The target was a bacterial thioredoxin domain-containing protein, possibly a single domain of it.

Target sequence: MGEAMIHEITDENFESEVMDAGTPCIIEFTSDWCVLCKDMVPAFEKVAEELGDKVKFCNVDTGKQRKLGITFAVGSLPYVVYVANGEMTPLFDELVSVDRLRERVQFMLDGGEVATTRPVNLAHLHR

Starting nanobody (VHH), numbered sequentially along the chain: DVQLQASGGGSVQAGGSLRLSCVASQNLDRFFSMGWYRQVPGSQRERVALIWMKRINYAGSVEGRFTISRDNAKNSIYLQMNNLKPEDSAVYYCRARRRGPYWGQGTQVTVSS

A model of the two together, with the target as the first chain:
Amino acid sequence: MGEAMIHEITDENFESEVMDAGTPCIIEFTSDWCVLCKDMVPAFEKVAEELGDKVKFCNVDTGKQRKLGITFAVGSLPYVVYVANGEMTPLFDELVSVDRLRERVQFMLDGGEVATTRPVNLAHLHR
Amino acid sequence: DVQLQASGGGSVQAGGSLRLSCVASQNLDRFFSMGWYRQVPGSQRERVALIWMKRINYAGSVEGRFTISRDNAKNSIYLQMNNLKPEDSAVYYCRARRRGPYWGQGTQVTVSS
Repeated sequence: MGEAMIHEITDENFESEVMDAGTPCIIEFTSDWCVLCKDMVPAFEKVAEELGDKVKFCNVDTGKQRKLGITFAVGSLPYVVYVANGEMTPLFDELVSVDRLRERVQFMLDGGEVATTRPVNLAHLHR
Repeated sequence: DVQLQASGGGSVQAGGSLRLSCVASQNLDRFFSMGWYRQVPGSQRERVALIWMKRINYAGSVEGRFTISRDNAKNSIYLQMNNLKPEDSAVYYCRARRRGPYWGQGTQVTVSS
């Protein structure tokens, strides 16, 4: 029911819904004007249904949430990040298949080292 | 690019105090998180303290003894280290994260028995 839902995150509720979630979060950044974001919806919903009991699936509307767009340095859409334990790990900055999304989220849940104290290569994320 | 400059390290007797400072070249509001890490030779860097948006987290080994804080006007974060122990001896690094991490140069803290 609500635990398998994609949670709408705003500048106002980010603290309670993400920082205080008690679980890792997957956040998709989208907008109403993003054509590719609509194509991502089925994949995001499918993986949320499969893994929503282990990680909280979230959406941020960048057209409305200016502070979050700045905080996460959002550029192209759709943009997907993993947030856990005070770290953000960019996962995708493009449309991806359900299989790629599932694989990457599972990798992070299995202890993906990118979400730890190791540096993230920024150039890799912008290719 | 973001530059971070850490300072305030030194030598102190066990039970003493030190305050580390880290100055960023940019406004702190632009970072997702900021924190202090430490490293002894031959080990990985370990997180000591983190400001994550509005939250503060500490490693269990320093909780109650160390306090992280920020001063937005000075683009600075600080680590107040009280009741220092020999096992706190390490090179301390400040880190700020936007999409990727930015690291300061280390500052040595040495705590003698």

All structures and binding outcomes described here were computed by a model, and none was measured experimentally.

With R55I/R95H introduced, the predicted affinity of the binder fell below that of the starting design. In CDR2, binder Arg55 had rested against target Glu15 and Met19 and formed salt bridges with Glu15 and Asp20, while framework-adjacent Arg95 in CDR3 had paired with target Glu87. The variant could not be placed reliably. Lost charge pairing at either acidic site may have been responsible, and the starting design was retained.

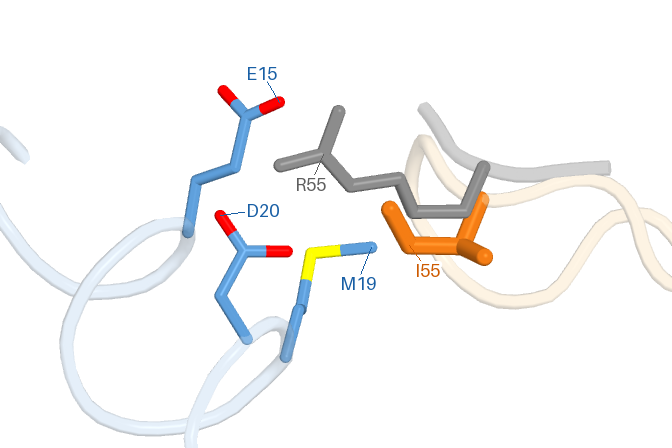
R55I overlaid on the earlier pose near target Glu15, Met19 and Asp20, with the old side chain gray, the new one orange and target residues blue. Throughout, dashed lines are the polar contacts of just the one model drawn; the text goes by what most predictions agree on, which may be fewer bonds.

Under K54S, the modelled affinity moved upward, and this variant became the best design so far. Binder residue 54, in CDR2, exchanged a salt bridge with target Glu15 for a hydrogen bond. The pose shifted, and binder Arg97 gained contact with target Met88. The shorter side chain may have let the binder settle more favorably.

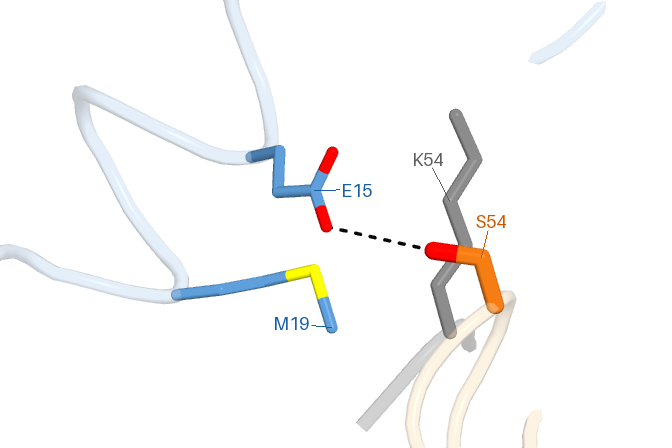
K54S beside target Glu15 and Met19.

Against the best design so far, F32Y/M53W was predicted to give a much poorer binder, with no dependable pose. Binder Phe32 in CDR1 had lain against target Phe72, Glu87 and Met88, and binder Met53 in CDR2 against target Phe14, Met19 and Thr71. Both substitutions added bulk at largely nonpolar contacts, so crowding was a plausible cause.

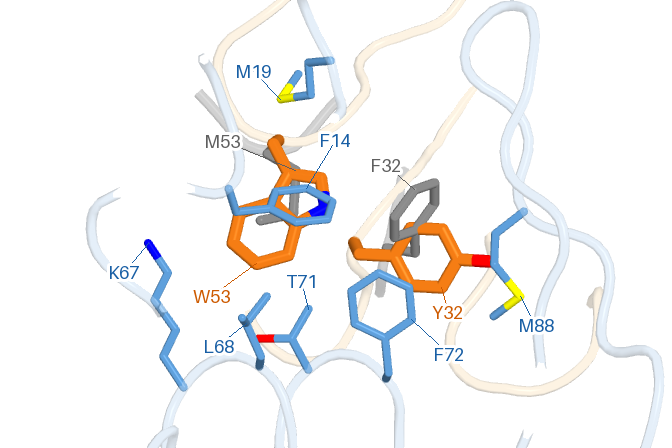
M53W and F32Y among target Phe14, Met19, Thr71, Phe72 and Met88.

The S33T/R55F/R99P/P101R variant sharply reduced predicted binding and left the complex uncertain. Binder Ser33 and Pro101 had only grazed the target. Binder Arg55, however, had held the salt bridges to target Glu15 and Asp20, and Arg99 in CDR3 had hydrogen-bonded to target Tyr79 and the Ala73 backbone while pairing with Asp93. Neither phenylalanine nor proline could supply such bonds, although no substitution was tested separately.

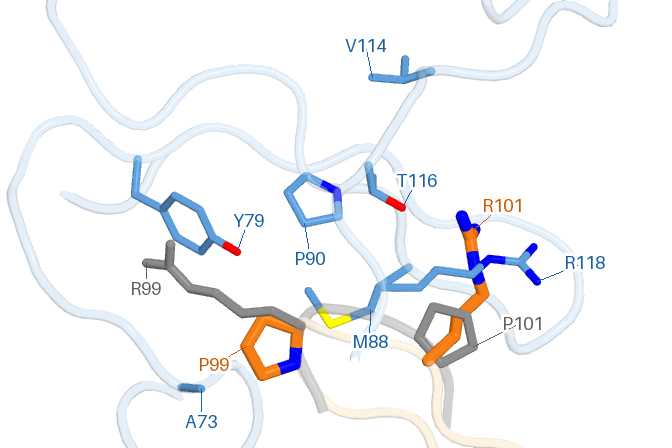
R99P and P101R overlaid on the earlier pose near target Ala73, Tyr79, Met88 and Arg118.

With W52L/Y102S introduced, the computed affinity fell steeply and no reliable pose emerged. Binder Trp52 in CDR2 had covered target Met19, Val83 and Gly86, and Tyr102 in CDR3 had rested on target Pro119. Each substitution removed an aromatic surface, and leucine was probably too small to span the same patch as tryptophan.

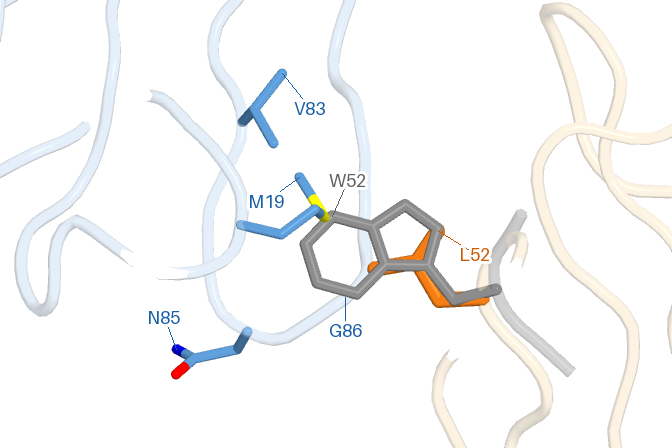
W52L near target Met19, Val83, Asn85 and Gly86.

Under L28V/D29F/R55K/R97N, the predicted affinity moved upward, and all four substitutions were carried forward. Binder positions 28 and 29 in CDR1 made no persistent target contact before or after, and Lys55 preserved the salt bridges to target Glu15 and Asp20. In CDR3, Asn97 replaced the salt bridge to target Glu87 with a hydrogen bond and kept the bond to the Met88 backbone.

As the pose shifted, binder Phe32 reached target Val83 and Gly86, and binder Ser33 bonded to the Gly86 backbone. Binder Tyr37 and Arg47 lost their bonds to target Glu87, and binder Arg99 its pairing with target Asp93. A closer fit along the target's 83–88 segment may have outweighed these losses.

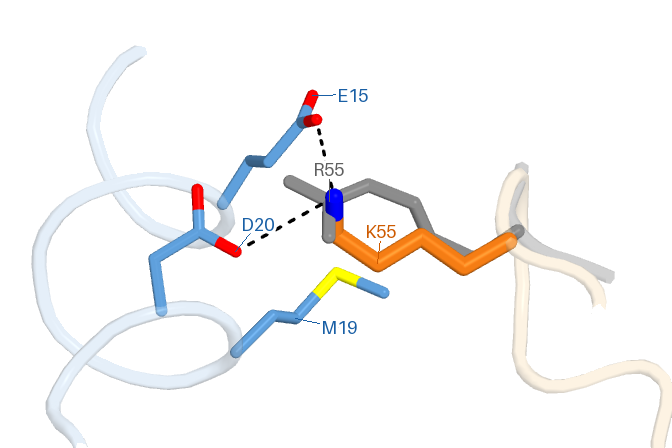
R55K beside target Glu15, Met19 and Asp20.

Relative to the best design so far, V28I/M53L/N97L/G100L was predicted to give a poorer binder. Binder Leu53 kept the contacts of methionine, while Ile28 and Leu100 had no lasting ones. Binder Leu97 touched target Met88 but could not make the hydrogen bonds of asparagine, a likely cost. In the altered pose, binder Tyr37 and Arg47 regained target Glu87, but binder Phe32 left target Val83 and binder Arg99 lost its bond to the target Ala73 backbone.

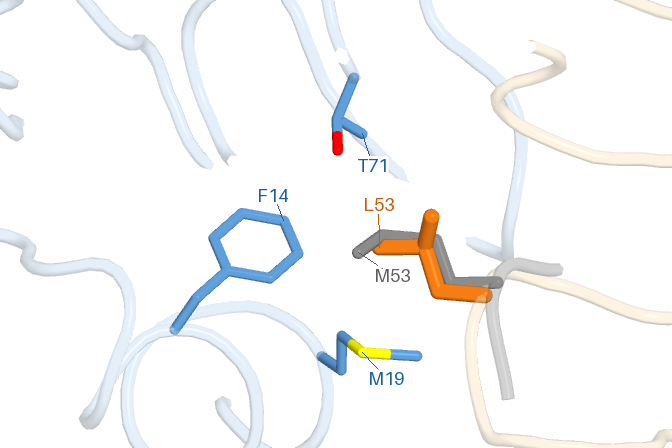
M53L against target Phe14, Met19 and Thr71.

The F32W/S54N variant greatly reduced modelled binding and could not be positioned with confidence. Binder Phe32 had been nestled among target Thr71, Phe72, Val83, Gly86, Glu87 and Met88, whereas binder Ser54 had only brushed target Glu15. A poor fit of the larger ring therefore seemed the likelier explanation.

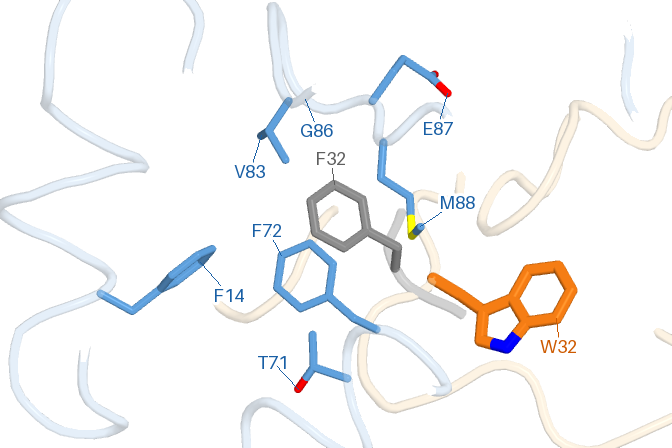
F32W overlaid on the earlier pose among target Thr71, Phe72, Val83, Gly86, Glu87 and Met88.

With L50F/Y102R introduced, the expected affinity fell markedly, and the binding mode became uncertain. Binder Leu50 in CDR2 had lightly touched target Asn85, Gly86 and Glu87, and binder Tyr102 had no consistent contact. These sparse contacts did not explain so large a loss.

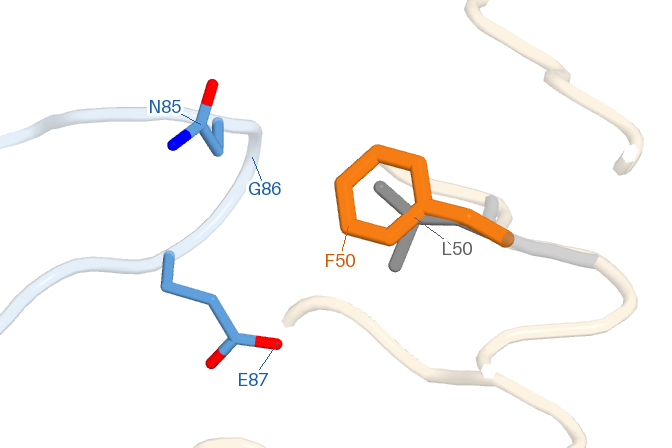
L50F overlaid on the earlier pose beside target Asn85, Gly86 and Glu87.

Under F32V/R99L, the predicted affinity moved far downward, without a trustworthy pose. Valine offered much less surface than binder Phe32 to the site around target Phe72 and Met88. Leucine could not reproduce the hydrogen bonds from binder Arg99 to target Tyr79 and the Ala73 backbone. Either loss could have sufficed.

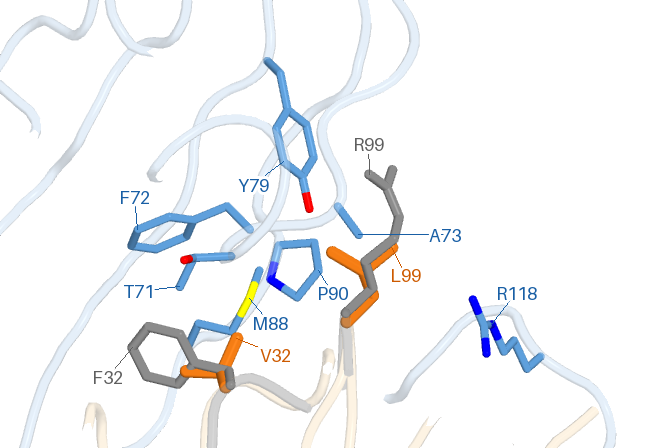
R99L and F32V overlaid on the earlier pose near target Phe72, Ala73, Tyr79 and Met88.

Against the best design so far, R95Q was predicted to leave a much poorer binder that could not be docked reliably. This single substitution removed the salt bridge between binder Arg95 and target Glu87. Because glutamine is polar but shorter and neutral, the result suggested a need for the charge or reach of arginine, consistent with the earlier variant containing His95.

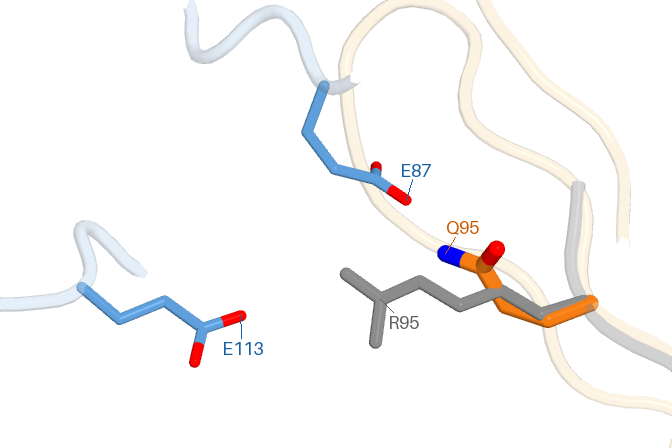
R95Q overlaid on the earlier pose near target Glu87 and Glu113.

The S54K/N97R variant, which restored two starting residues, strongly reduced predicted binding. Binder Arg97 recovered its salt bridge with target Glu87, as did binder Arg47, but Lys54 only skimmed target Glu15 and Met19. The pose moved, binder Phe32 lost target Val83 and Gly86, and binder Ser33 lost its bond to the Gly86 backbone. The added salt bridges apparently did not compensate for the looser fit of CDR1.

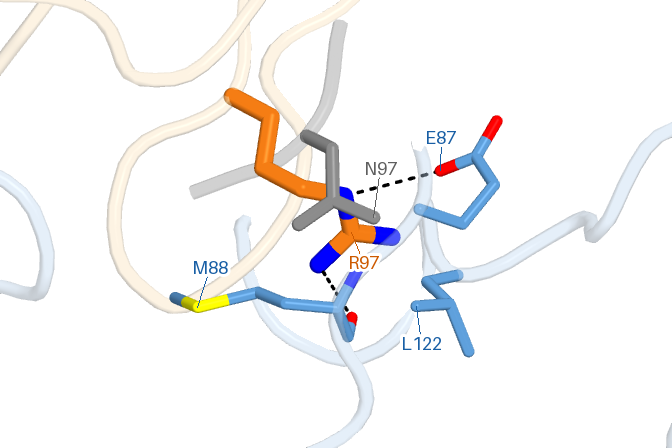
N97R near target Glu87, Met88 and Leu122.

With N97E/R98L/R99L/P101H introduced into CDR3, the modelled affinity fell sharply and the pose was unresolved. Binder Arg98 and Pro101 had made only marginal contacts. However, Glu97 would have brought a negative charge next to target Glu87, and Leu99 again removed the hydrogen-bonding side chain directed at target Ala73 and Tyr79. Both were plausible liabilities.

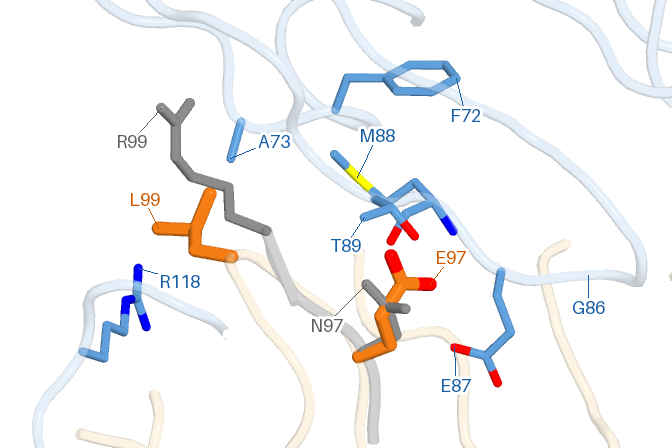
R99L and N97E overlaid on the earlier pose near target Ala73, Gly86, Glu87 and Met88.

Under R30I/M53L, the computed affinity moved upward, making this the best design so far. In CDR1, binder Ile30 gave up the slight contact of arginine with target Ile70. Binder Leu53 lay against target Phe14, Met19 and Thr71, as methionine had, and binder Ser33 gained a hydrogen bond to target Glu87. Since M53L had also appeared in a poorer variant, leucine seemed compatible with this patch, but the gain could not be assigned to it.

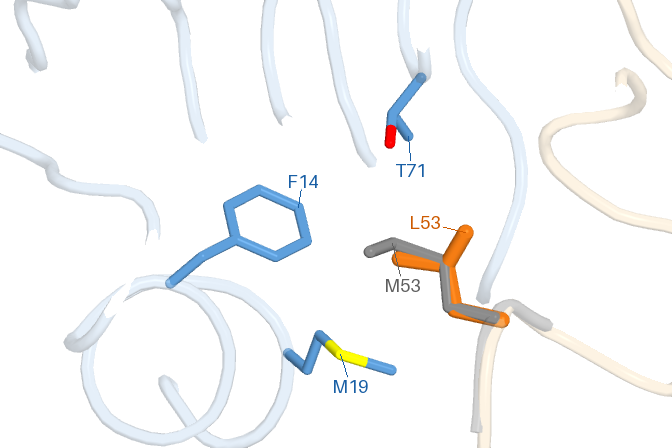
M53L beside target Phe14, Met19 and Thr71.

Relative to the best design so far, F32L was predicted to give a far poorer binder. Binder Leu32 kept target Phe72 and Met88 but no longer reached Thr71, Val83, Gly86 or Glu87. In the shifted pose, binder Ser33 lost its bond to target Glu87 and binder Asn97 its packing with target Met88, although binder Tyr37 regained Glu87. Together with the tyrosine, tryptophan and valine variants, this isolated substitution suggested that the size and shape of phenylalanine mattered beyond hydrophobicity alone.

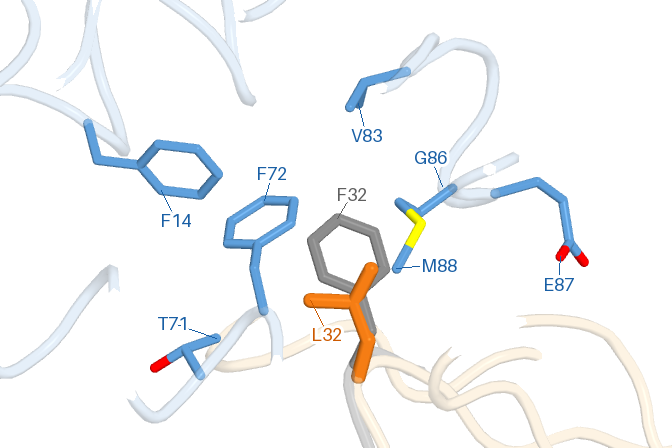
F32L among target Thr71, Phe72, Val83, Gly86, Glu87 and Met88.

The N57K/P101S variant improved predicted binding and became the best design so far. The new contacts at these positions were light: binder Lys57 in CDR2 approached target Met19, Asn85 and Gly86, and binder Ser101 approached target Thr117 and Val120. The pose rearranged, bringing binder Phe31 onto target Ile70 and Thr71 and restoring the bond from binder Tyr37 to target Glu87, while binder Phe32 withdrew from target Thr71, Phe72 and Gly86. The benefit may thus have been indirect.

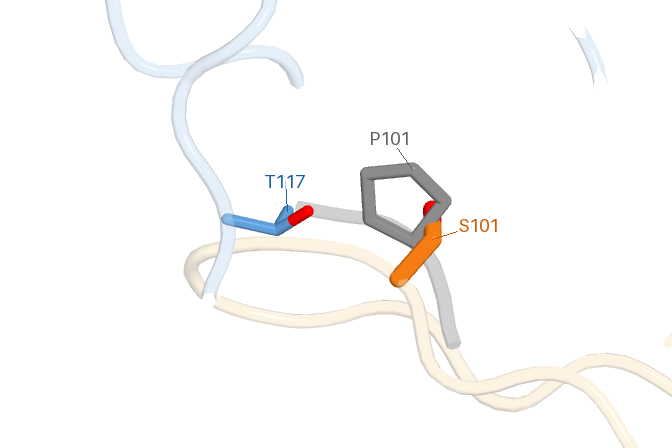
P101S near target Thr117.

With K57T/R98Q introduced, the predicted affinity held roughly steady, and the substitutions were not kept. Binder Gln98 retained the hydrogen bonds that arginine now made to the backbone of target Ile70 and Thr71, kept contact with Ala73 and Met88, and also packed against Thr71 and Phe72. Binder Thr57 made no stable contact, and binder Arg47 lost its salt bridge to target Glu87. Position 98 appeared to need a hydrogen-bond donor more than a positive charge.

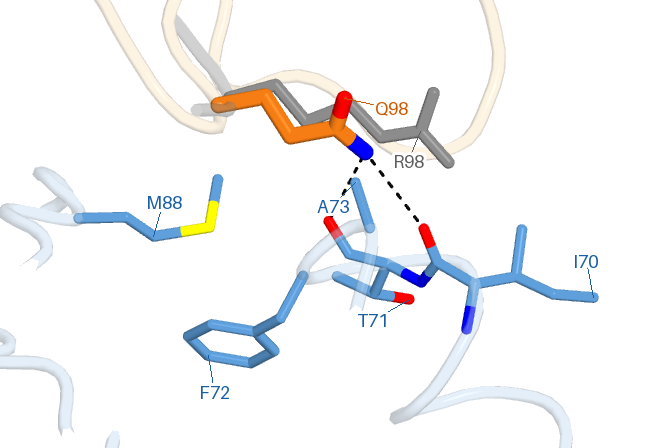
R98Q among target Ile70, Thr71, Phe72, Ala73 and Met88.

Under L50K/R98D, the modelled affinity moved far downward, and no credible pose was obtained. Lysine placed a charge where binder Leu50 had rested on target Gly86. Aspartate, short and negatively charged, could not donate the hydrogen bonds that binder Arg98 had made to the backbone of target Ile70 and Thr71. Either mismatch could have contributed.

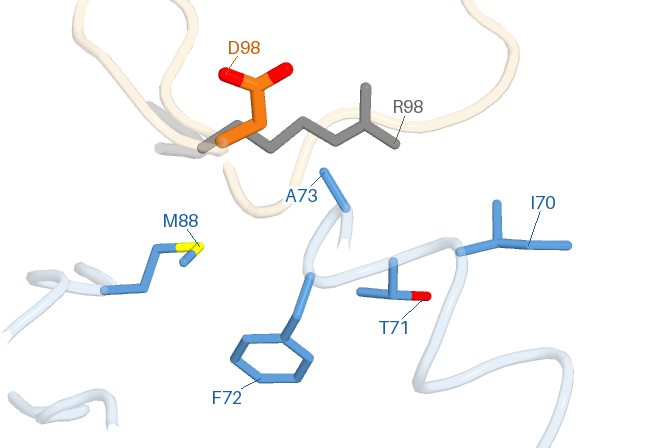
R98D near target Ile70, Thr71, Phe72, Ala73 and Met88.

The best design overall carried L28V/D29F/R30I/M53L/K54S/R55K/N57K/R97N/P101S. It was predicted to bind far better than the starting nanobody, with a confidently modelled interface.

Final sequence: DVQLQASGGGSVQAGGSLRLSCVASQNVFIFFSMGWYRQVPGSQRERVALIWLSKIKYAGSVEGRFTISRDNAKNSIYLQMNNLKPEDSAVYYCRANRRGSYWGQGTQVTVSS

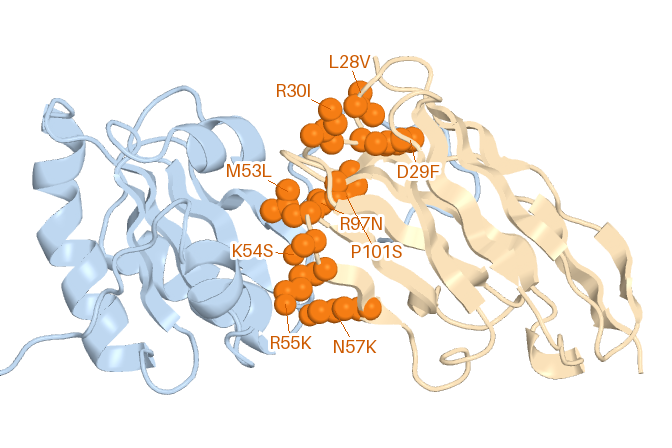
The final complex, with the target pale blue, the binder pale orange and side chains that differ from the start shown as orange spheres.

The predictions favored nonpolar coverage of target Phe14, Met19, Phe72, Val83 and Met88, supplied in the final design chiefly by binder Trp52 and Leu53. Binder Phe31 covered target Ile70 and Thr71, and Leu50 rested on target Gly86. Phenylalanine was preferred at binder position 32, although its contacts varied with the pose.

Around this patch, target Glu87 favored arginine at binder position 95, supported by framework Tyr37 and Arg47. The helical Glu15 and Asp20 of the target suited a small polar residue at binder position 54 and a basic one at 55. The target backbone at Ile70, Thr71, Ala73, Gly86 and Met88 was engaged by hydrogen-bonding residues of the binder: Ser33, Asn97, Arg98 (or glutamine) and Arg99, which also lay against target Tyr79 and paired with Asp93.

The predictions most directly disfavored replacing binder Phe32 with leucine or Arg95 with glutamine. Evidence from combined substitutions also argued against shrinking binder Trp52, enlarging position 53, replacing Leu50, placing nonpolar residues at 55 or 99, and placing acidic ones at 97 or 98. Additional salt bridges were not favored when they came at the expense of close packing.